A surface of strands, loops and a short helix, made largely of small or polar residues, poses a chemical problem: which side chains can fit against it and repay the cost of displacing its water? Here the surface belongs to a CVNH domain-containing protein from Nostoc sp., and the binder is a nanobody. Every structure is a prediction, and every verdict on binding is drawn from those structures, with nothing measured.

Target sequence: MGKFTLTSSNITLEGSVLKAVSKTTAQKDVQTSIDLNDCIANIDGTLTWTKGGNFKATSRNIKVESGSGDTILRAECQKANASSWVDASLNLDEKITNNEGTLRYDG

Starting nanobody: QVQLVESGGGLVQPGGRLRLSCAASGFTFPIYLMQWYRQSPGTERELVAAIGSSGGGTDYGDSVKGRFTISRDNAKTTVYLEMNSLKPEDTATYYCSAQAGRGFYWGRGTQVTVSS

In silico complex, binder last:
Amino acid sequence: MGKFTLTSSNITLEGSVLKAVSKTTAQKDVQTSIDLNDCIANIDGTLTWTKGGNFKATSRNIKVESGSGDTILRAECQKANASSWVDASLNLDEKITNNEGTLRYDG
Amino acid sequence: QVQLVESGGGLVQPGGRLRLSCAASGFTFPIYLMQWYRQSPGTERELVAAIGSSGGGTDYGDSVKGRFTISRDNAKTTVYLEMNSLKPEDTATYYCSAQAGRGFYWGRGTQVTVSS
């Protein structure tokens, strides 16, 4: 089940920083953010949950798409051989949680 | 100037173990991800293991989960791969890789051969 998306709105990405307005259990709206560079790596063209992975350094055309209860990170990621770029995606609701209005990585 | 040097490869029987090391030198900027890849003749390189900065999260290829362990020393200049329960299909050239700055860096590889 989607974790943060179902209780969040205005979901955007600035650089590697995911931003949202997330609801508490008391129904308050909280502006919040999390830097995905701290929890995602590009491993040979695949976006992978990794603390300190710094995925933005070898990725481009980075965006998020929200719909159907999920938020998908999309990017073109440089393959480890450094000569080609591939489309990659990662479902952020796998490990990004709205904890009482604060976005957290459950890694 | 930058250099990754693998060591510890060799010939081992099925069920055996090896420890690979990769020493990094010449980097004047942070190394945020260190990795092991392997390649057999006629195949593409595949991820074996990866480890993030600050002793962060690890990731493993499906075929080696539970058998291999990646680790990194406190100075972040050496990465290790502990290889246990080795199988003939683990036979490959093992390459160390680093992601630092805006690029990928590679060692020359060390051969691991698992044969009875």

Numbering runs sequentially along each chain, without an antibody scheme. Each mutant carries one substitution in the nanobody and is compared with the working design, the best so far, which changes only where stated.

Q99 in CDR3 hydrogen-bonds to the backbone of target N42. What does Q99→R do?

Result: It is predicted to be strongly deleterious, and the complex cannot be modelled with confidence. A long, charged side chain may be hard to accommodate here.

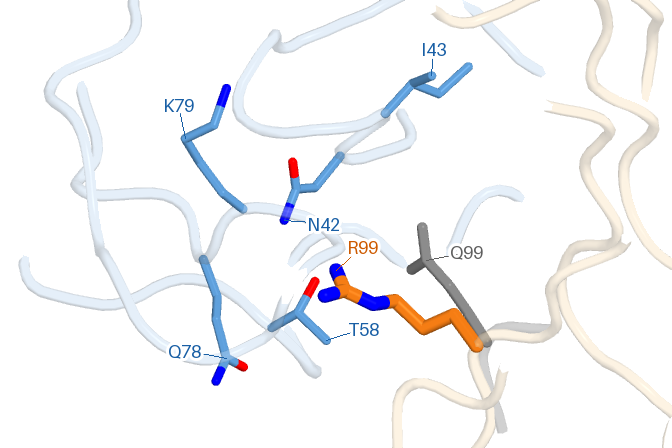
Q99→R laid onto the earlier pose near target N42, I43 and T58, with the old side chain gray, the new one orange and target residues blue. The close-ups each come from a single predicted structure, whose polar contacts are dashed; some don't hold up in repeat predictions, and the text doesn't count them.

How does Q99→L fare, with a hydrocarbon replacing the amide that bonds to target N42?

Result: The predicted effect is negative, with no reliable pose. Leucine may place a branched, greasy group against polar atoms that it cannot satisfy.

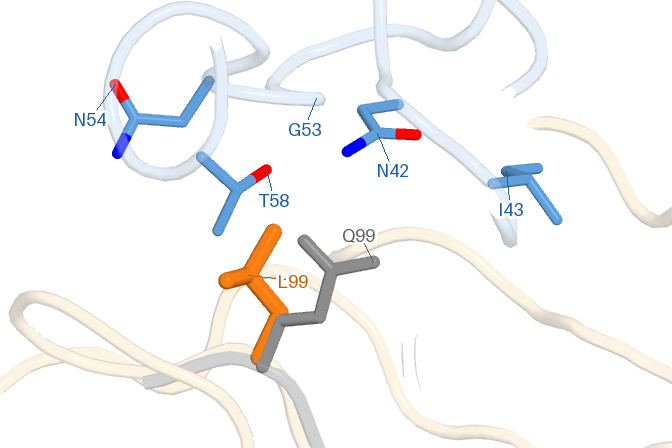
Q99→L with target N42, I43 and T58.

G103 in CDR3 makes no consistent contact with the target. What follows from G103→E?

Result: Predicted binding falls sharply, and the pose becomes uncertain. Contacts do not explain this, though the loop may need glycine's flexibility.

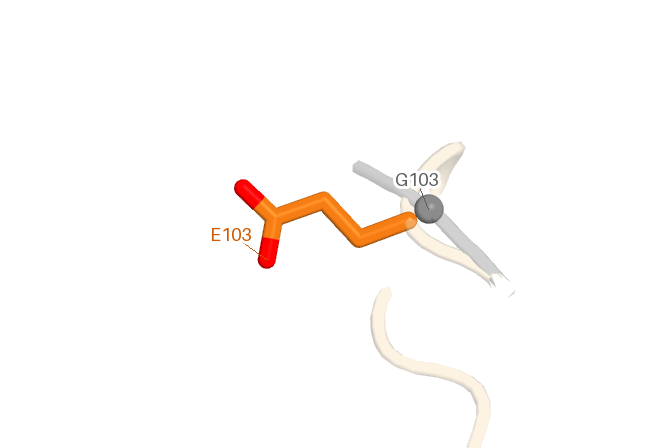
G103→E laid onto the earlier pose, with no target residue close enough to draw.

G57 in CDR2 grazes target T50 and K51. What happens with G57→A?

Result: It is predicted to diminish binding, and no dependable pose emerges. Even a methyl group may hinder the close approach of the two backbones.

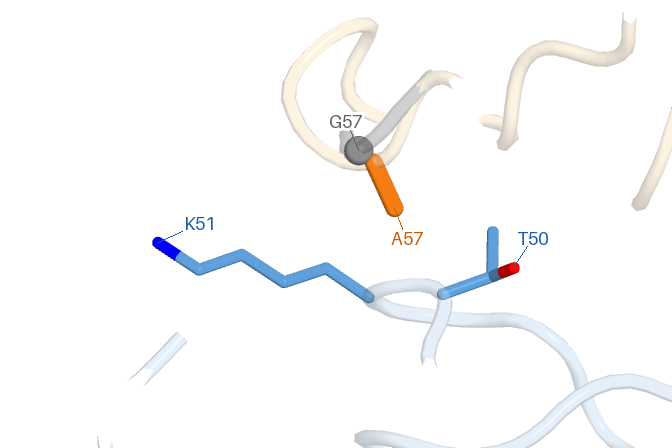
G57→A laid onto the earlier pose beside target T50 and K51.

R102 in CDR3 brushes target A57 and T58. What is the effect of R102→N?

Result: The substitution is predicted to be neutral. Asparagine still brushes target A57, and the nanobody's W106 gains contact with target N81. Arginine's charge seems to contribute little in this design.

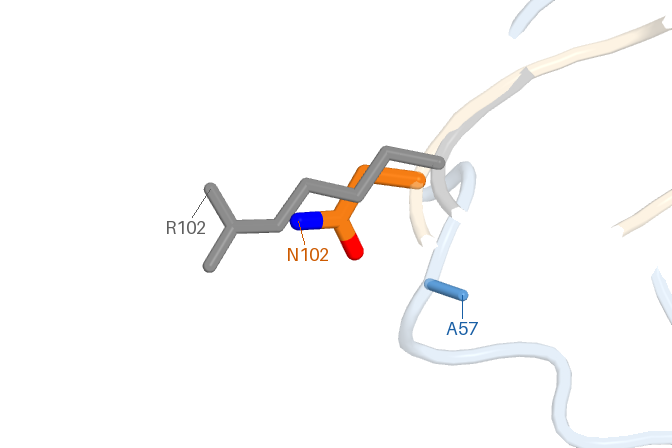
R102→N with target A57.

A50 in CDR2 lies in light contact with target I43. How does A50→M compare?

Result: The predicted effect is negative, and the binding mode is unclear. Methionine could suit an isoleucine neighbour chemically, so lack of room is the likelier problem.

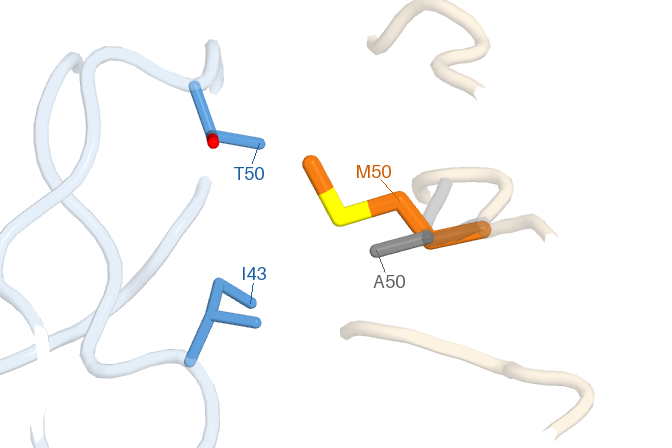
A50→M with target I43 and T50.

What does Q99→A do, removing the group that bonds to the backbone of target N42?

Result: Predicted binding is about unchanged. Alanine makes no consistent contact, while the nanobody's W106 gains target N81 and its Y37 loses target A80. The glutamine's hydrogen bond appears dispensable, so arginine and leucine probably suffer from what they add.

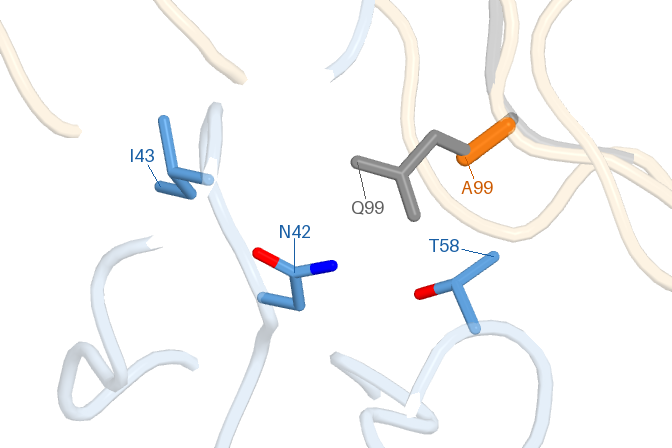
Q99→A with target N42, I43 and T58.

What if A50→D puts a carboxylate where alanine grazes target I43?

Result: This is predicted to be strongly deleterious, leaving no trustworthy pose. Burying a charge beside isoleucine probably adds a desolvation cost to the crowding.

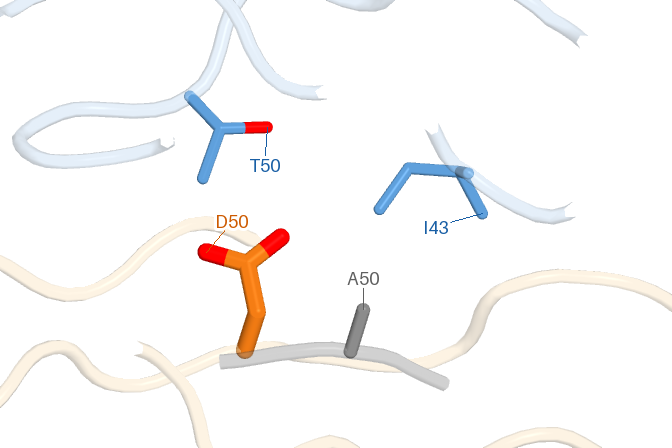
A50→D with target I43 and T50.

F104 in CDR3 rests against target T58, Q78 and A80. What comes of F104→Q?

Result: It is predicted to boost binding and becomes the working design. Glutamine keeps only the packing against target A80, so contacts alone do not explain the gain. An amide may suit this partly polar patch better than a ring.

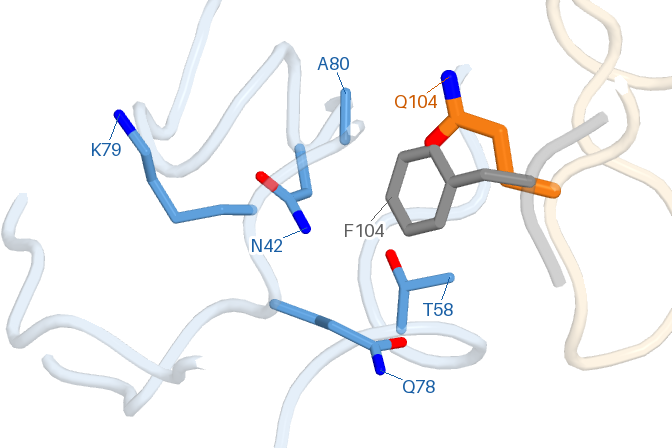
F104→Q with target T58, Q78, K79 and A80.

D59 in CDR2 packs against target I43. How does D59→Q fare?

Result: The predicted effect is large and positive, and Q59 joins Q104 in the working design. Glutamine packs against target I43 and T48 and hydrogen-bonds to the backbone of target W49. The nanobody's S53 also gains a backbone-to-backbone bond with target G52. Longer reach, a hydrogen-bond donor and the removal of charge beside isoleucine probably all help.

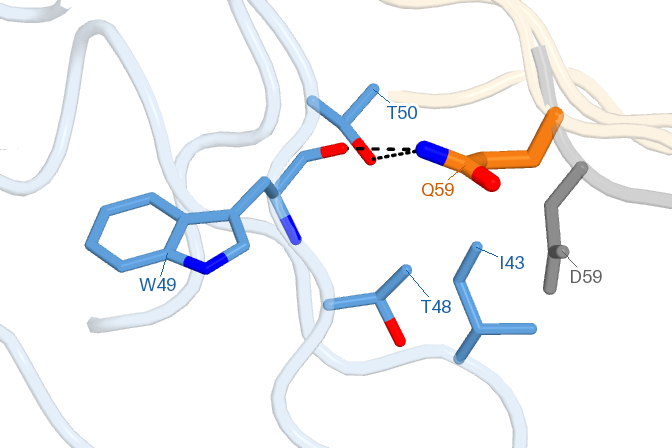
D59→Q with target I43, T48, W49 and T50.

L33 in CDR1 sits against target A41. What does L33→Y do?

Result: It is predicted to diminish binding greatly, and the pose is unresolved. The ring may be too large for the space leucine fills.

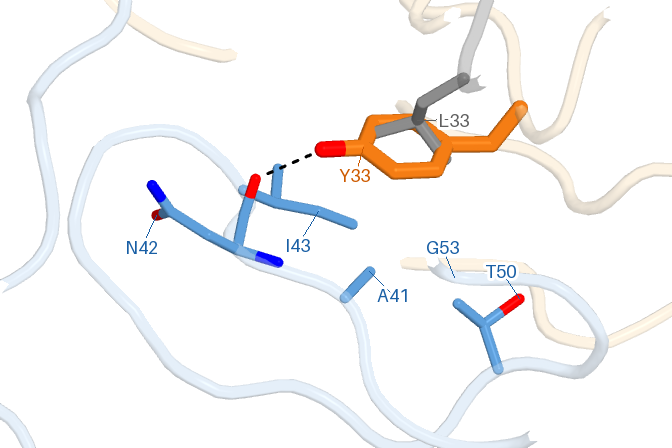
L33→Y with target A41, I43 and T50.

And what of L33→I, which puts an isomer in place of the leucine touching target A41?

Result: This too is predicted to be strongly deleterious. The pose shifts, and isoleucine meets target I43 and T50 instead. The nanobody's Y32 loses target N54 and A57, and its S53 loses the backbone-to-backbone bond with target G52. New contacts, from nanobody Y37 to target D44 and nanobody Q59 to target T48, do not compensate. Leucine's particular shape seems to matter.

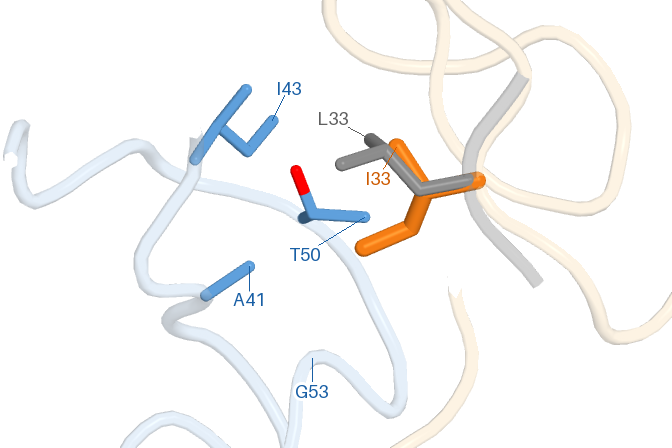
L33→I with target A41, I43 and T50, the old binder laid onto the new pose.

The nanobody's G52, in CDR2, skims target T50, K51 and G52. What follows from G52→I?

Result: The predicted effect is strongly negative, with no convincing pose. A branched side chain probably holds the two loops apart.

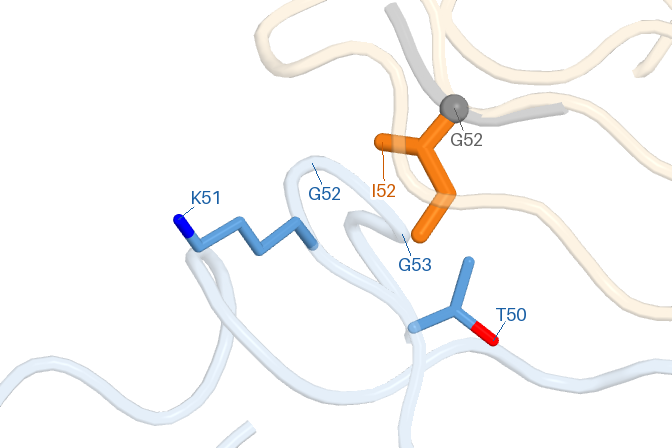
G52→I laid onto the earlier pose beside target T50, K51, G52 and G53.

S53 in CDR2 bonds to the backbone of target G52 through both its own backbone and its hydroxyl. What happens with S53→L?

Result: It is predicted to be deleterious. Leucine keeps no regular contact, although the nanobody's Y37 picks up target D44. Losing both hydrogen bonds is the likely cost.

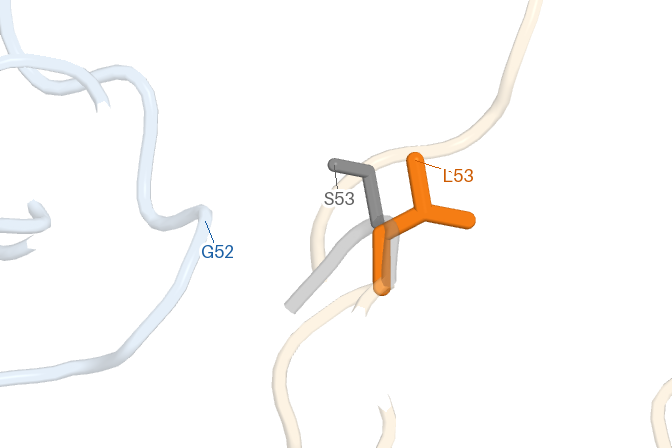
S53→L with target G52.

Y32 in CDR1 lies against target N54 and A57. How does Y32→R compare?

Result: Predicted binding diminishes. Arginine retains target N54 but loses A57, suggesting that a flat ring covers this patch better than a flexible chain.

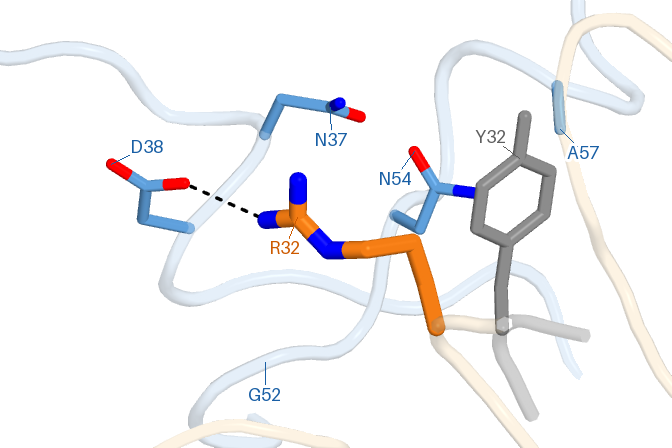
Y32→R with target N54 and A57.

Q99 still bonds to the backbone of target N42. What is the effect of Q99→K?

Result: It is predicted to be strongly deleterious, and no pose is well supported. As with arginine, a long cation probably fits poorly or costs too much to bury.

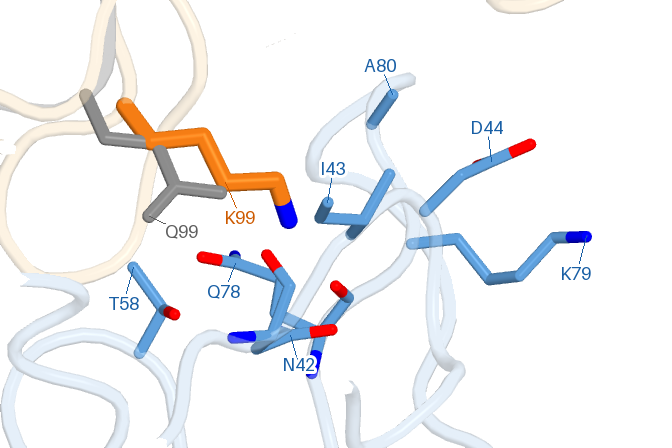
Q99→K laid onto the earlier pose near target N42, D44, T58 and Q78.

What does A50→E do at the alanine's light contact with target I43?

Result: The predicted effect is strongly negative, and the pose is indeterminate. Methionine, aspartate and glutamate all fall short of alanine, the acids furthest, which suggests a tight space that also disfavors negative charge.

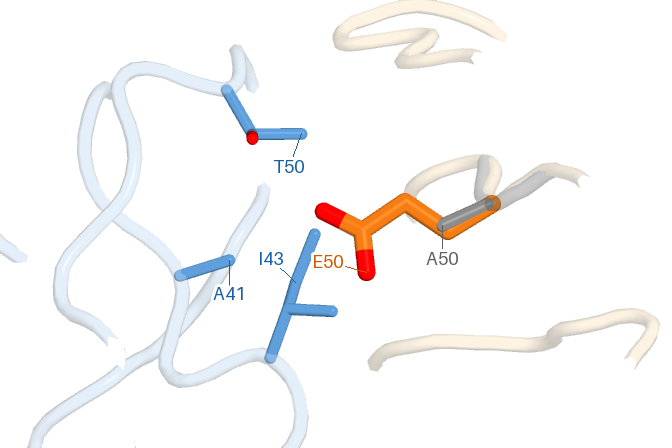
A50→E laid onto the earlier pose near target A41, I43 and T50.

How does Q99→H fare, with an imidazole replacing the amide bonded to target N42?

Result: It is predicted to be beneficial, and the working design takes on H99. Histidine changes partner, packing against and hydrogen-bonding to target T58. The nanobody's S53 gains a hydrogen bond to target N54, and its Q104 gains bonds to target Q78 and the backbone of target K79. A compact polar ring may seat the neighbouring loops better.

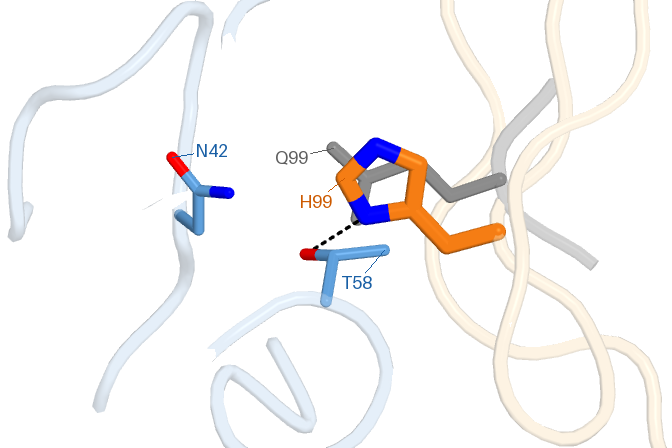
Q99→H with target N42 and T58.

H99 now packs against and bonds to target T58. What comes of H99→N?

Result: The substitution is predicted to diminish binding greatly. Asparagine still touches target T58 but bonds to the backbone of target N42 instead. The nanobody's L33 gains target G53, but its S53 loses side-chain bonds to target G52 and N54, and its R102 loses a bond to the backbone of target K56. Polarity alone is evidently insufficient, and the ring's geometry probably supports the wider network.

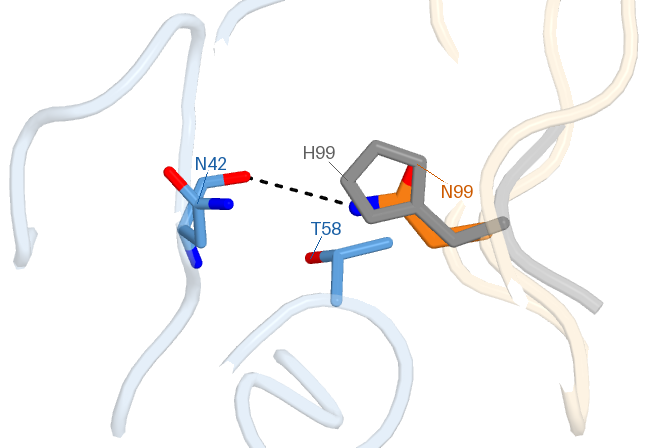
H99→N with target N42 and T58.

The best design overall combines F104→Q, D59→Q and Q99→H. It is predicted to bind far better than the starting nanobody, and its interface is modelled with confidence.

Final nanobody: QVQLVESGGGLVQPGGRLRLSCAASGFTFPIYLMQWYRQSPGTERELVAAIGSSGGGTQYGDSVKGRFTISRDNAKTTVYLEMNSLKPEDTATYYCSAHAGRGQYWGRGTQVTVSS

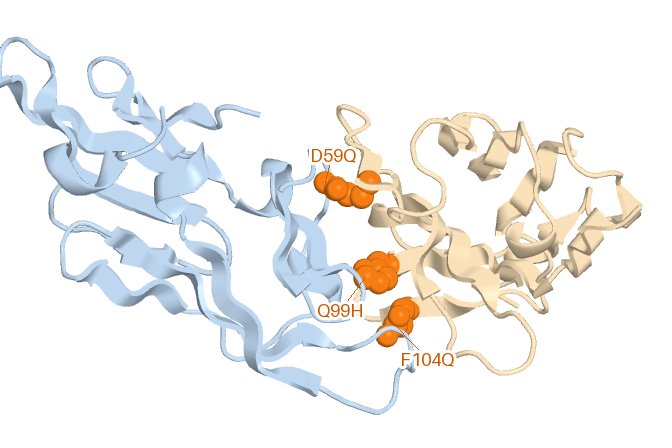
The final complex, with the target pale blue, the nanobody pale orange and the side chains that differ from the start as orange spheres.

For this target, the predictions favor uncharged polar side chains at three nanobody positions. Glutamine at 59 packs against target I43 and T48 and bonds to W49 and T50, histidine at 99 engages target T58, and glutamine at 104 bonds to target Q78 and K79. They also favor a close fit between CDR2 and the target's T50–N54 loop, with glycines at nanobody positions 52 and 57, serine at 53 and a small alanine at 50.

The nanobody's Y32 over target N54 and A57, and its L33 against target A41, supply packing that is best preserved. Framework residues Y37 and W106 touch target A80, and framework L47 touches target I43, though none of the three is tested by substitution. Nanobody position 102 tolerates asparagine in the one design where it is tried.

The predictions argue against bulk or acids at nanobody position 50, long cations, leucine or asparagine at 99, a ring or altered branching at 33, and replacing the glycines at 52, 57 and 103.